The starting design is an antibody Fv that sits against a mostly helical face of a YozE SAM-like domain-containing protein from Bacillales. All the structures here are predicted, and every binding outcome is computed from their interfaces rather than measured.

Target: MLTYKEWLLKFINVDLPIGDIAKEVSVDPNFPNVKDYESIFSYLEGNHTSDSFMRVFEYSYKMYFDSTQK

Starting design: VH: EVQLVQSGAEVKKPGESLKISCKGSGYTDTKVKMGWVRQMPGKGLEWMGDIRLRSSKTTYSEKFKVQVTISADKSISTAYLQWSSLKASDTAMYYCAREQRDKRDFVYIPYAYWGQGTLVTVSS VL: DIVMTQTPLSLSVTPGQPASISCRSSQSLEHPIYYAGLHWYLQKPGQSPQLLIYKASNRASGVPDRFSGSGSGTDFTLKISRVEAEDVGVYYCSQDFTDTITFGQGTKVEIK

Structure prediction before any mutation:
């Protein structure tokens, strides 16, 4: 089963905000490789992540959830 | 059921400090932002800035960035807007507003909840 | 900063007739439904603002279905299919596509 990080990295070359966060995630060795929303949210929150990034995360996580959960 | 209750109206003189509050009740989700919006007499809405309740991370409009301080006390679900030195041009209605999260706990709904407003009058 | 421009600034409507308010952004709110959005608020006389439409086309809880939102890119529209007396007030569009929020100037809707 794909984690959010694994799913997100598939978009690394897309010229949209999802691609921008995929690029940042790809170079962050500590980014959680998990499925759990709260763990990822808490990681981003603890790093004082920008509101722009948090919004793209929220939307893309919904895309991930909808595409991987029935 | 969700409510934002703001502190009462203020009458101040130029140069005085002021801190107004916005207390939320009727829910427990803290993964949201609370914002402050100014409305000068007879004018439209102006966003001043916001704060994430869990982290206390603030974002300001450039216009207001050096004029006010936004803070929060998450233990009592309260956000604050503060001036160190009021000007007559600060006379306005000040609203707080809060996001709501979707039932799935992923996606926000923008300012779904608004306080009743705090009228601040600054006159010499 | 993204500038939001509303037209008209004032609208006088016969009860039961349709009304339409435009909102234009100074830059694209690219894919506003999923990443950042265009929202509509109503401020009735003497009241706090209230959310009407979020993310261009979603009605907020309790908002009647005579209100609808549409648009994409830089051009957005709020429509009221049949204006009622309780719909009077000032309508604002806003964007939160960036880290900052901006509002349009407002459109005052009155009953003639």
């Amino acid at each position: 089963m794909l984690t959010y990080k694994e799913w997100l990295l598939k978009f690394i070359n897309v010229d949209l905000p999802i691609g921008d966060i995929a690029k940042e995630v790809s170079v962050d060795p500590n980014f959680p490789n998990v499925k759990d929303y709260e763990s990822i949210f808490s990681y981003l929150e603890g790093n004082h992540t920008s509101d722009s990034f948090m919004r793209v995360f929220e939307y893309s996580y919904k895309m991930y959830f909808d595409s991987t959960q029935k | 059921e969700v409510q934002l209750v703001q502190s009462g109206a203020e009458v101040k003189k130029p140069g005085e400090s002021l801190k107004i509050s916005c207390k939320g009740s009727g829910y427990t989700d803290t993964k949201v932002k609370m914002g402050w919006v100014r409305q000068m007499p007879g004018k439209g809405l102006e966003w001043m800035g916001d704060i994430r309740l869990r982290s206390s991370k603030t974002t300001y409009s450039e216009k207001f960035k050096v004029q006010v301080t936004i803070s929060a006390d998450k233990s009592i679900s309260t956000a604050y807007l503060q001036w160190s030195s009021l000007k007559a041009s600060d006379t306005a209605m000040y609203y707080c507003a809060r996001e709501q999260r979707d039932k799935r706990d992923f996606v926000y709904i923008p300012y779904a909840y608004w306080g009743q407003g705090t009228l601040v009058t600054v006159s010499s | 900063d993204i500038v939001m421009t509303q037209t008209p600034l004032s609208l006088s409507v016969t009860p039961g007739q349709p009304a339409s308010i435009s909102c234009r952004s100074s830059q694209s709110l690219e894919h506003p439904i999923y990443y950042a959005g265009l929202h509509w608020y109503l401020q009735k006389p003497g009241q706090s603002p209230q959310l009407l439409i979020y993310k261009a086309s979603n009605r907020a809880s309790g908002v009647p279905d005579r209100f609808s939102g549409s648009g994409s890119g830089t051009d957005f529209t709020l429509k009221i299919s049949r204006v009622e007396a309780e719909d009077v007030g000032v309508y604002y569009c806003s964007q939160d596509f960036t880290d900052t929020i901006t509002f349009g100037q407002g459109t005052k809707v009155e009953i003639k």

Binder residues carry H: or L: for the heavy or light chain, target residues have no prefix, and numbering is sequential along each chain.

CDR-H1 and CDR-H2 present basic side chains to the acidic E38, E45 and D51. CDR-H3 lays H:F106 against Y37, Y61 and F65, with H:V107 and H:Y108 on Y59. The light chain also gathers around Y59, and reaches D51 and S52 through L:D99. This is our first working design.

## Round 1: H:R101Y

For H:R101Y, the computed verdict is a loss. In CDR-H3, the arginine hydrogen bonds to Y37. The tyrosine variant cannot be placed reliably on the target, so we can only infer that a rigid, neutral ring lacks the reach or charge needed here.

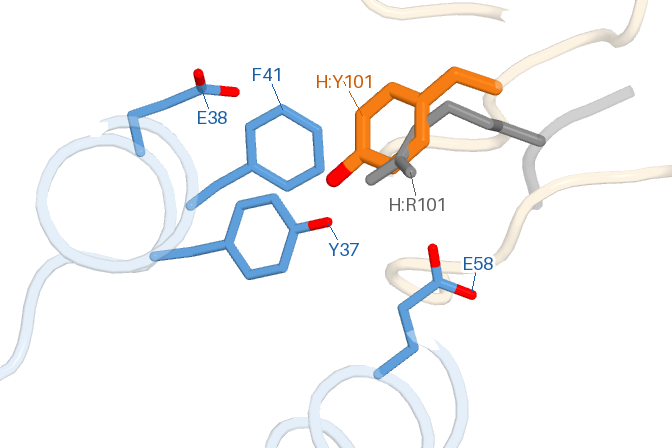
H:R101Y near Y37, E38, F41 and E58, with the old side chain gray, the new one orange and target residues blue. In every panel, a dashed line is a polar contact in that particular model; the discussion ignores those that don't recur across predictions.

## Round 2: H:E99D and H:R104V

Introduced into the working design, H:E99D and H:R104V produce a predicted loss in binding. The original CDR-H3 residues form salt bridges, H:E99 with R55 and H:R104 with D66, and the variant has no dependable pose. Aspartate may fall short of R55 and valine cannot pair with D66, so either could be responsible.

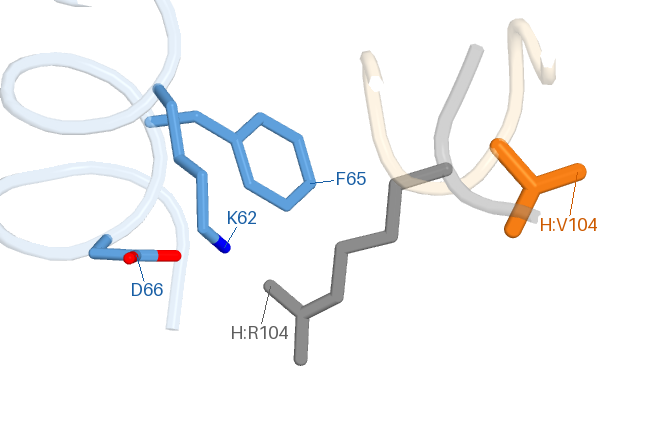
H:R104V beside K62, F65 and D66.

## Round 3: L:Y35M

With L:Y35M, we'd expect binding on par with the working design's. This CDR-L1 tyrosine rests on Y59, which methionine only grazes. Giving up that packing at no apparent cost suggests the ring contributes little overall. The change is not kept.

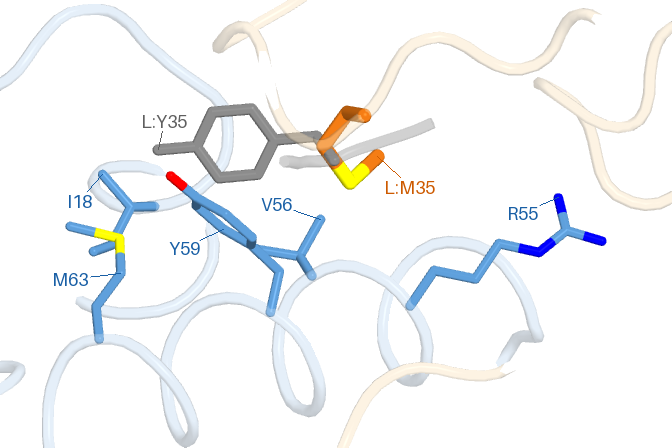
L:Y35M with I18, R55, V56, Y59 and M63.

## Round 4: H:F106N and L:P32V

Applied together, H:F106N and L:P32V are predicted to be neutral for binding. Asparagine keeps Y37 but lets go of Y61 and F65, while valine finds I18, S60 and M63 where the CDR-L1 proline had no steady partner. H:D105 also gains a salt bridge to K62. Gains may be offsetting losses, and neither change is carried forward.

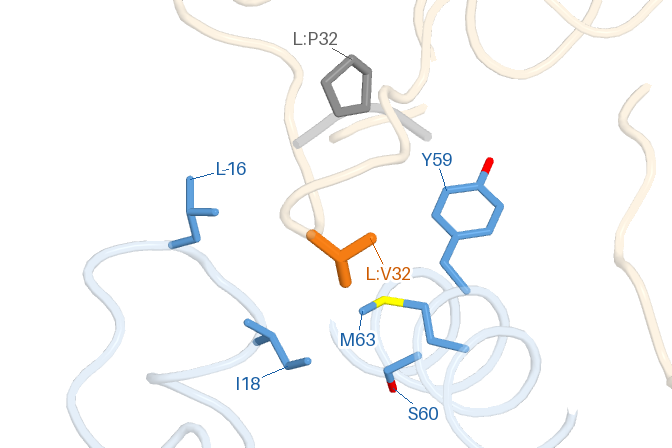
L:P32V near I18, S60 and M63, with the old binder laid onto the new pose.

## Round 5: L:Y35F and L:D99E

The modelled verdict on L:Y35F with L:D99E is neutral. Phenylalanine sits on Y59 as tyrosine does, and the longer acid in CDR-L3 still lies against D51 and hydrogen bonds to S52. Both changes largely preserve the existing chemistry, and the working design stays as it is.

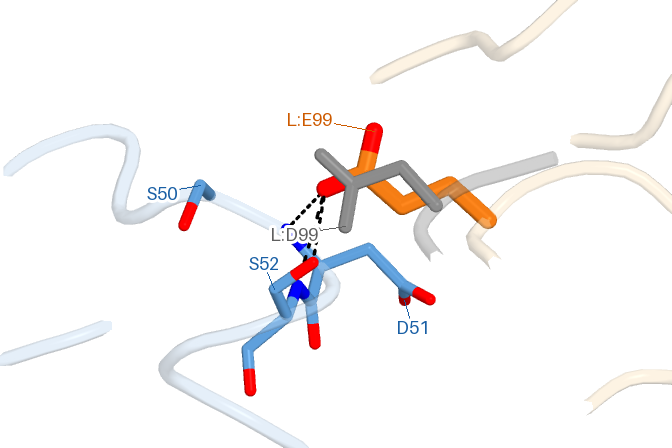
L:D99E beside S50, D51 and S52.

## Round 6: H:K31M and H:R104A

Putting H:K31M and H:R104A into the working design lowers predicted binding. H:K31 in CDR-H1 pairs with E38 and leans on F41, while H:R104 pairs with D66. No convincing arrangement emerges for the variant. Each change removes a positive partner for a target acid, a plausible cost that we cannot divide between them.

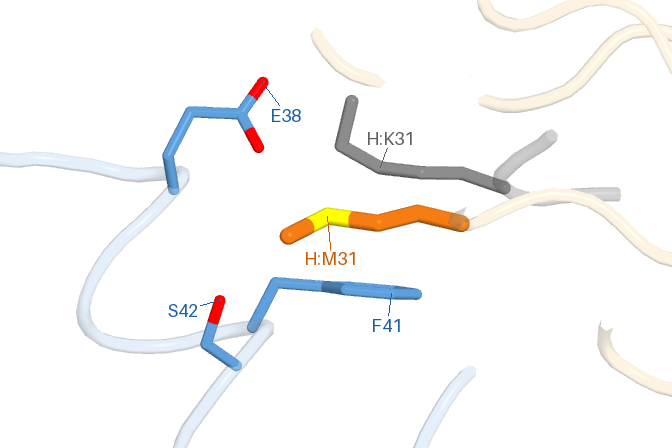
H:K31M near E38, F41 and S42.

## Round 7: H:K57R and L:P32V

For H:K57R with L:P32V, we'd expect about the same binding as before. In CDR-H2, lysine's packing on H48 gives way to glancing arginine contacts with the loop from H48 to S50. Valine this time reaches L16, and H:Y108 gains a hydrogen bond to R55. The exchange seems even, and neither change is kept.

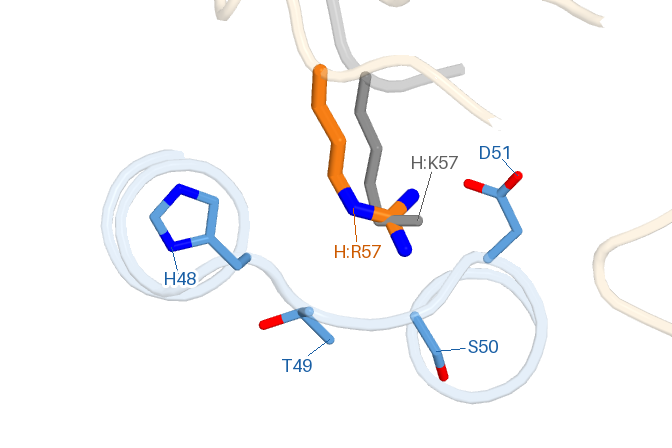
H:K57R alongside H48, T49, S50 and D51.

## Round 8: H:K31D

On its own, H:K31D is predicted to be detrimental to binding. It puts a short acid where lysine bridges to E38 and lies along F41. The variant's placement is uncertain, but trading attraction to E38 for repulsion is a likely explanation.

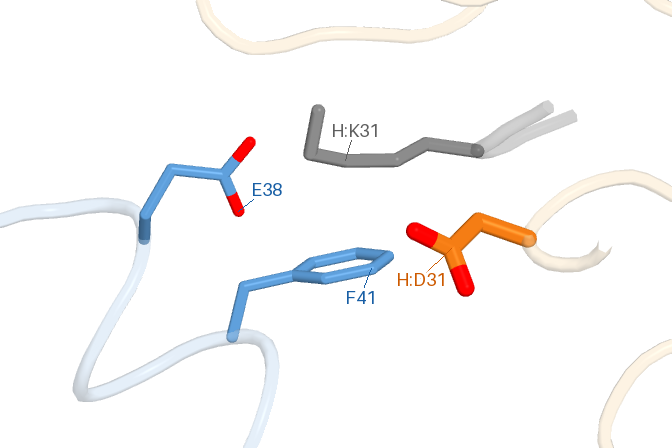
H:K31D with E38 and F41.

## Round 9: H:R52V and H:S55K

For H:R52V with H:S55K, the prediction is a loss. In CDR-H2, H:R52 pairs with D51 and touches M54, and H:S55 sits against E45. The variant settles into no clear pose. Valine cannot make the salt bridge, and lysine, though its charge suits E45, may be too large for the serine's place.

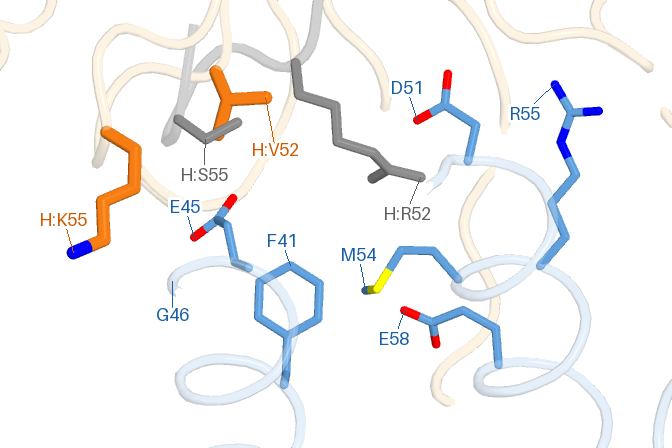
H:R52V and H:S55K near E45, D51, M54 and R55.

## Round 10: L:Y35P

Introduced into the working design, L:Y35P produces a large gain in predicted binding and is carried forward. Proline still rests on Y59, and the new contacts appear elsewhere: the H:F106 backbone hydrogen bonds to Y37, H:V107 meets E58, and L:I33 meets I18. Since the methionine and phenylalanine variants make little difference, I suspect proline's constrained backbone shapes CDR-L1 so that the Fv seats better.

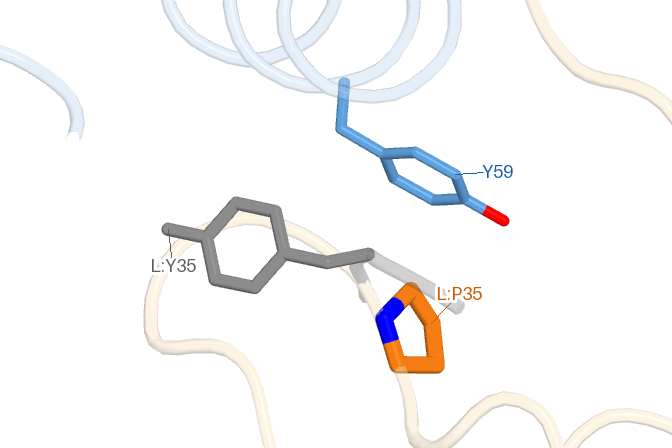
L:Y35P against Y59, with the old binder laid onto the new pose.

## Round 11: H:R104Y and H:F106Y

With H:R104Y and H:F106Y, we'd expect far weaker binding than the new working design's. Beforehand, H:R104 pairs with D66 and H:F106 nestles among Y37, Y61, K62 and F65. Afterwards there is no trustworthy pose to inspect. The missing charge, an awkwardly placed hydroxyl or both could be at fault.

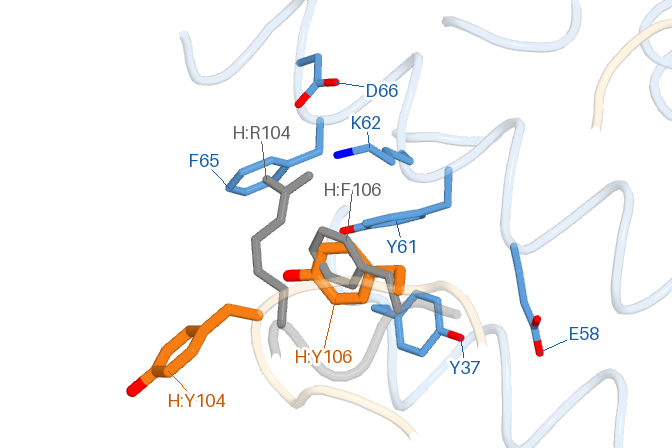
H:R104Y and H:F106Y with Y37, Y61, K62, F65 and D66.

## Round 12: H:D105L

Applied to this binder, H:D105L is predicted to weaken binding. The CDR-H3 aspartate only brushes Y37, and leucine only brushes K62. Elsewhere, despite some new contacts, H:R101 loses its bonds to Y37 and E58, and H:R54 loses its bridge to E38. The aspartate may therefore act indirectly, by helping to position the loop.

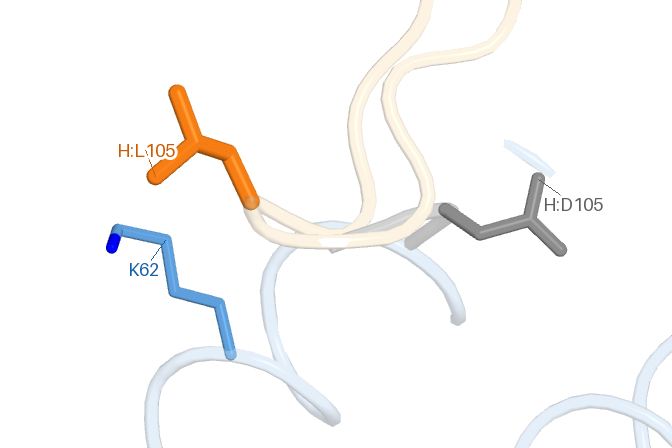
H:D105L near K62, with the old binder laid onto the new pose.

## Round 13: H:Q100D and L:G37Q

The computed verdict on H:Q100D with L:G37Q is a gain, and both join the working design. Neither residue at H:100 makes steady contact with the target, but glutamine in CDR-L1 reaches R55 where glycine offers no side chain. L:Y34 also gains a hydrogen bond to S52, H:K57 gains one to the T49 backbone, and H:R101 settles on F41. Filling space beside R55 is an appealing explanation, though an indirect effect of H:D100 remains possible.

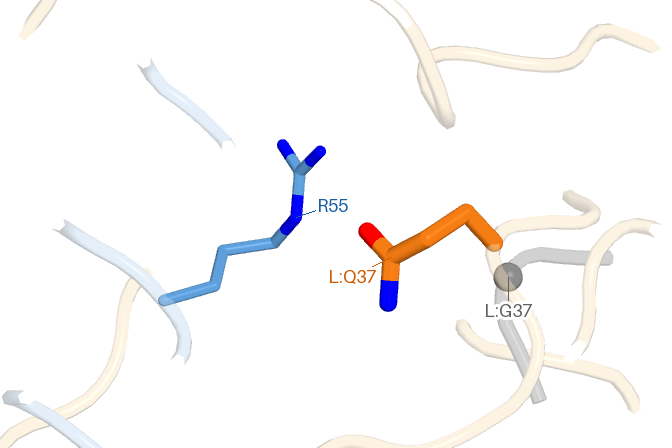
L:G37Q beside R55.

## Round 14: H:K57R and H:Y108S

Brought into the working design, H:K57R and H:Y108S produce a predicted loss. Arginine keeps H48 and trades the T49 hydrogen bond for a salt bridge to D51. Serine gives up the tyrosine's packing on R55 and its backbone hydrogen bond to E58. Because H:K57R also appears in the neutral pair of round 7, the missing ring is the likelier cause, though it is not tested alone.

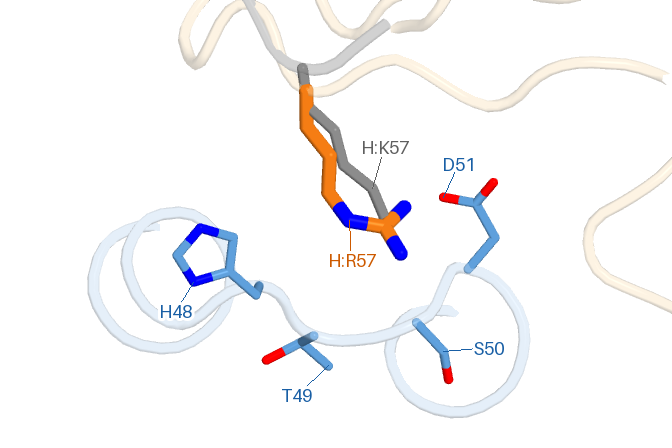
H:K57R near H48, T49, S50 and D51.

## Round 15: H:D29S and H:F106W

For H:D29S with H:F106W, we'd expect stronger binding, and both are kept. Tryptophan has the same partners as phenylalanine (Y37, Y61, K62 and F65), and H:29 in CDR-H1 has no steady contact either way. L:Y34 gains a hydrogen bond to R55 while H:R101 loses its own to Y37. These contacts do not settle the cause: the larger ring may cover the patch better, or shedding a negative charge may help against an acidic surface.

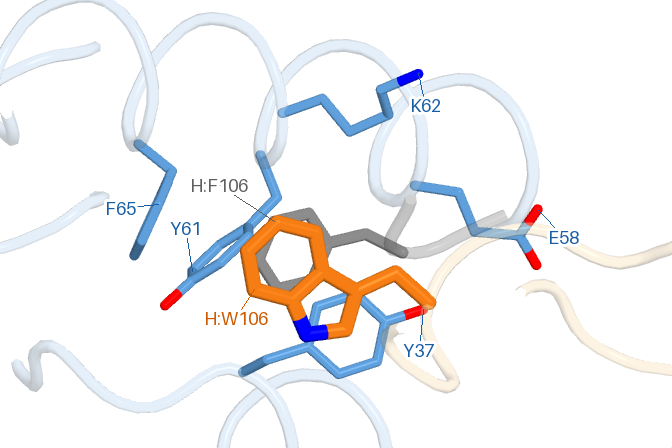
H:F106W among Y37, Y61, K62 and F65.

## Round 16: H:R54L and H:W106Y

Together, H:R54L and H:W106Y are predicted to be detrimental. H:R54 in CDR-H2 bridges to E38 and E45 and hydrogen bonds to S42, whereas leucine merely lies against F41, S42 and E45. Tyrosine keeps the tryptophan's aromatic neighbours but loses K62. Both the lost charge and the smaller ring could contribute.

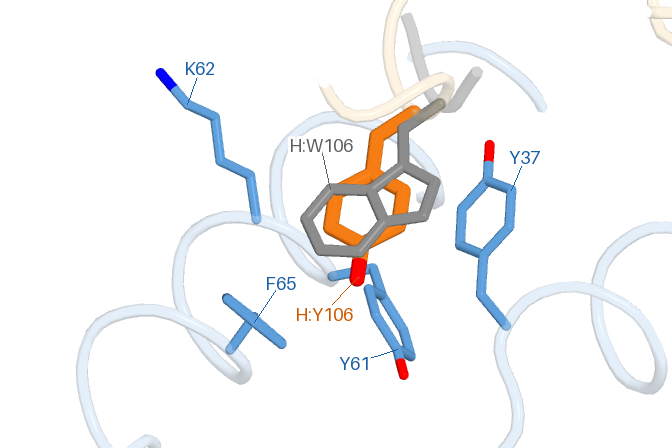
H:W106Y among Y37, Y61, K62 and F65.

## Round 17: H:K31R and H:R54Y

For H:K31R with H:R54Y, the modelled verdict is a large loss. Arginine at H:31 preserves the contacts with E38 and F41 and adds a hydrogen bond to S42. Tyrosine at H:54 lies on F41, S42 and E45 and still bonds to S42, but the salt bridges from that position are gone. As in round 16, H:R52 picks up E45 without rescuing the design. That points to the charge at H:54, although neither round isolates it.

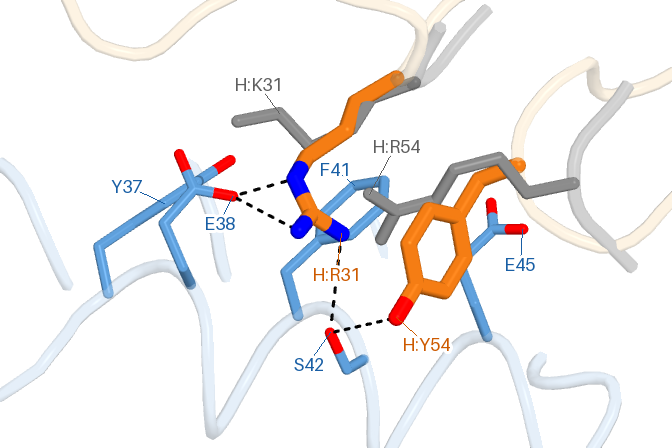
H:K31R and H:R54Y with E38, F41, S42 and E45.

## The final design and what the target wants

The best design of the series is the one from round 15, predicted to bind far better than the start and modelled with a confident interface. It carries H:D29S, H:Q100D, H:F106W, L:Y35P and L:G37Q.

Final design: VH: EVQLVQSGAEVKKPGESLKISCKGSGYTSTKVKMGWVRQMPGKGLEWMGDIRLRSSKTTYSEKFKVQVTISADKSISTAYLQWSSLKASDTAMYYCAREDRDKRDWVYIPYAYWGQGTLVTVSS VL: DIVMTQTPLSLSVTPGQPASISCRSSQSLEHPIYPAQLHWYLQKPGQSPQLLIYKASNRASGVPDRFSGSGSGTDFTLKISRVEAEDVGVYYCSQDFTDTITFGQGTKVEIK

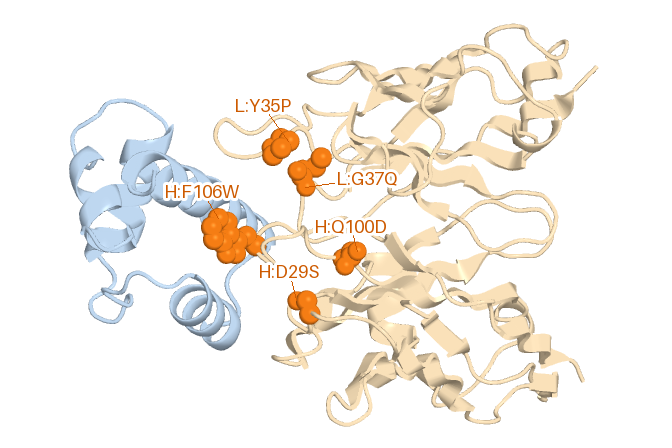
The whole final complex, with the target pale blue, the binder pale orange and side chains that differ from the start as orange spheres.

The predictions favor long, positive side chains facing the target's acids: H:K31 at E38, H:R54 at E38 and E45, H:K33 and H:R52 at D51, and H:R101 at E58. The evidence is most direct for H:31 and H:101, where single changes lower predicted binding.

They also favor a large aromatic at H:106 against Y37, Y61, K62 and F65, with tryptophan in the best design, and packing around R55 from H:Y108, L:Y34 and L:Q37. These preferences rest on paired changes and modelled contacts. The clearest individual gain comes from proline at L:35, beside Y59, where loop shape seems to matter more than an aromatic ring.

The predictions argue against an acid at H:31, tyrosine at H:101 and leucine at H:105, even though that last position hardly meets the target. With less certainty, they disfavor shrinking H:Y108, putting tyrosine at H:106, or replacing H:R52, H:R54 or H:R104 with neutral residues. Along the target's acidic stretch, they favor keeping a salt bridge over trading it for more packing.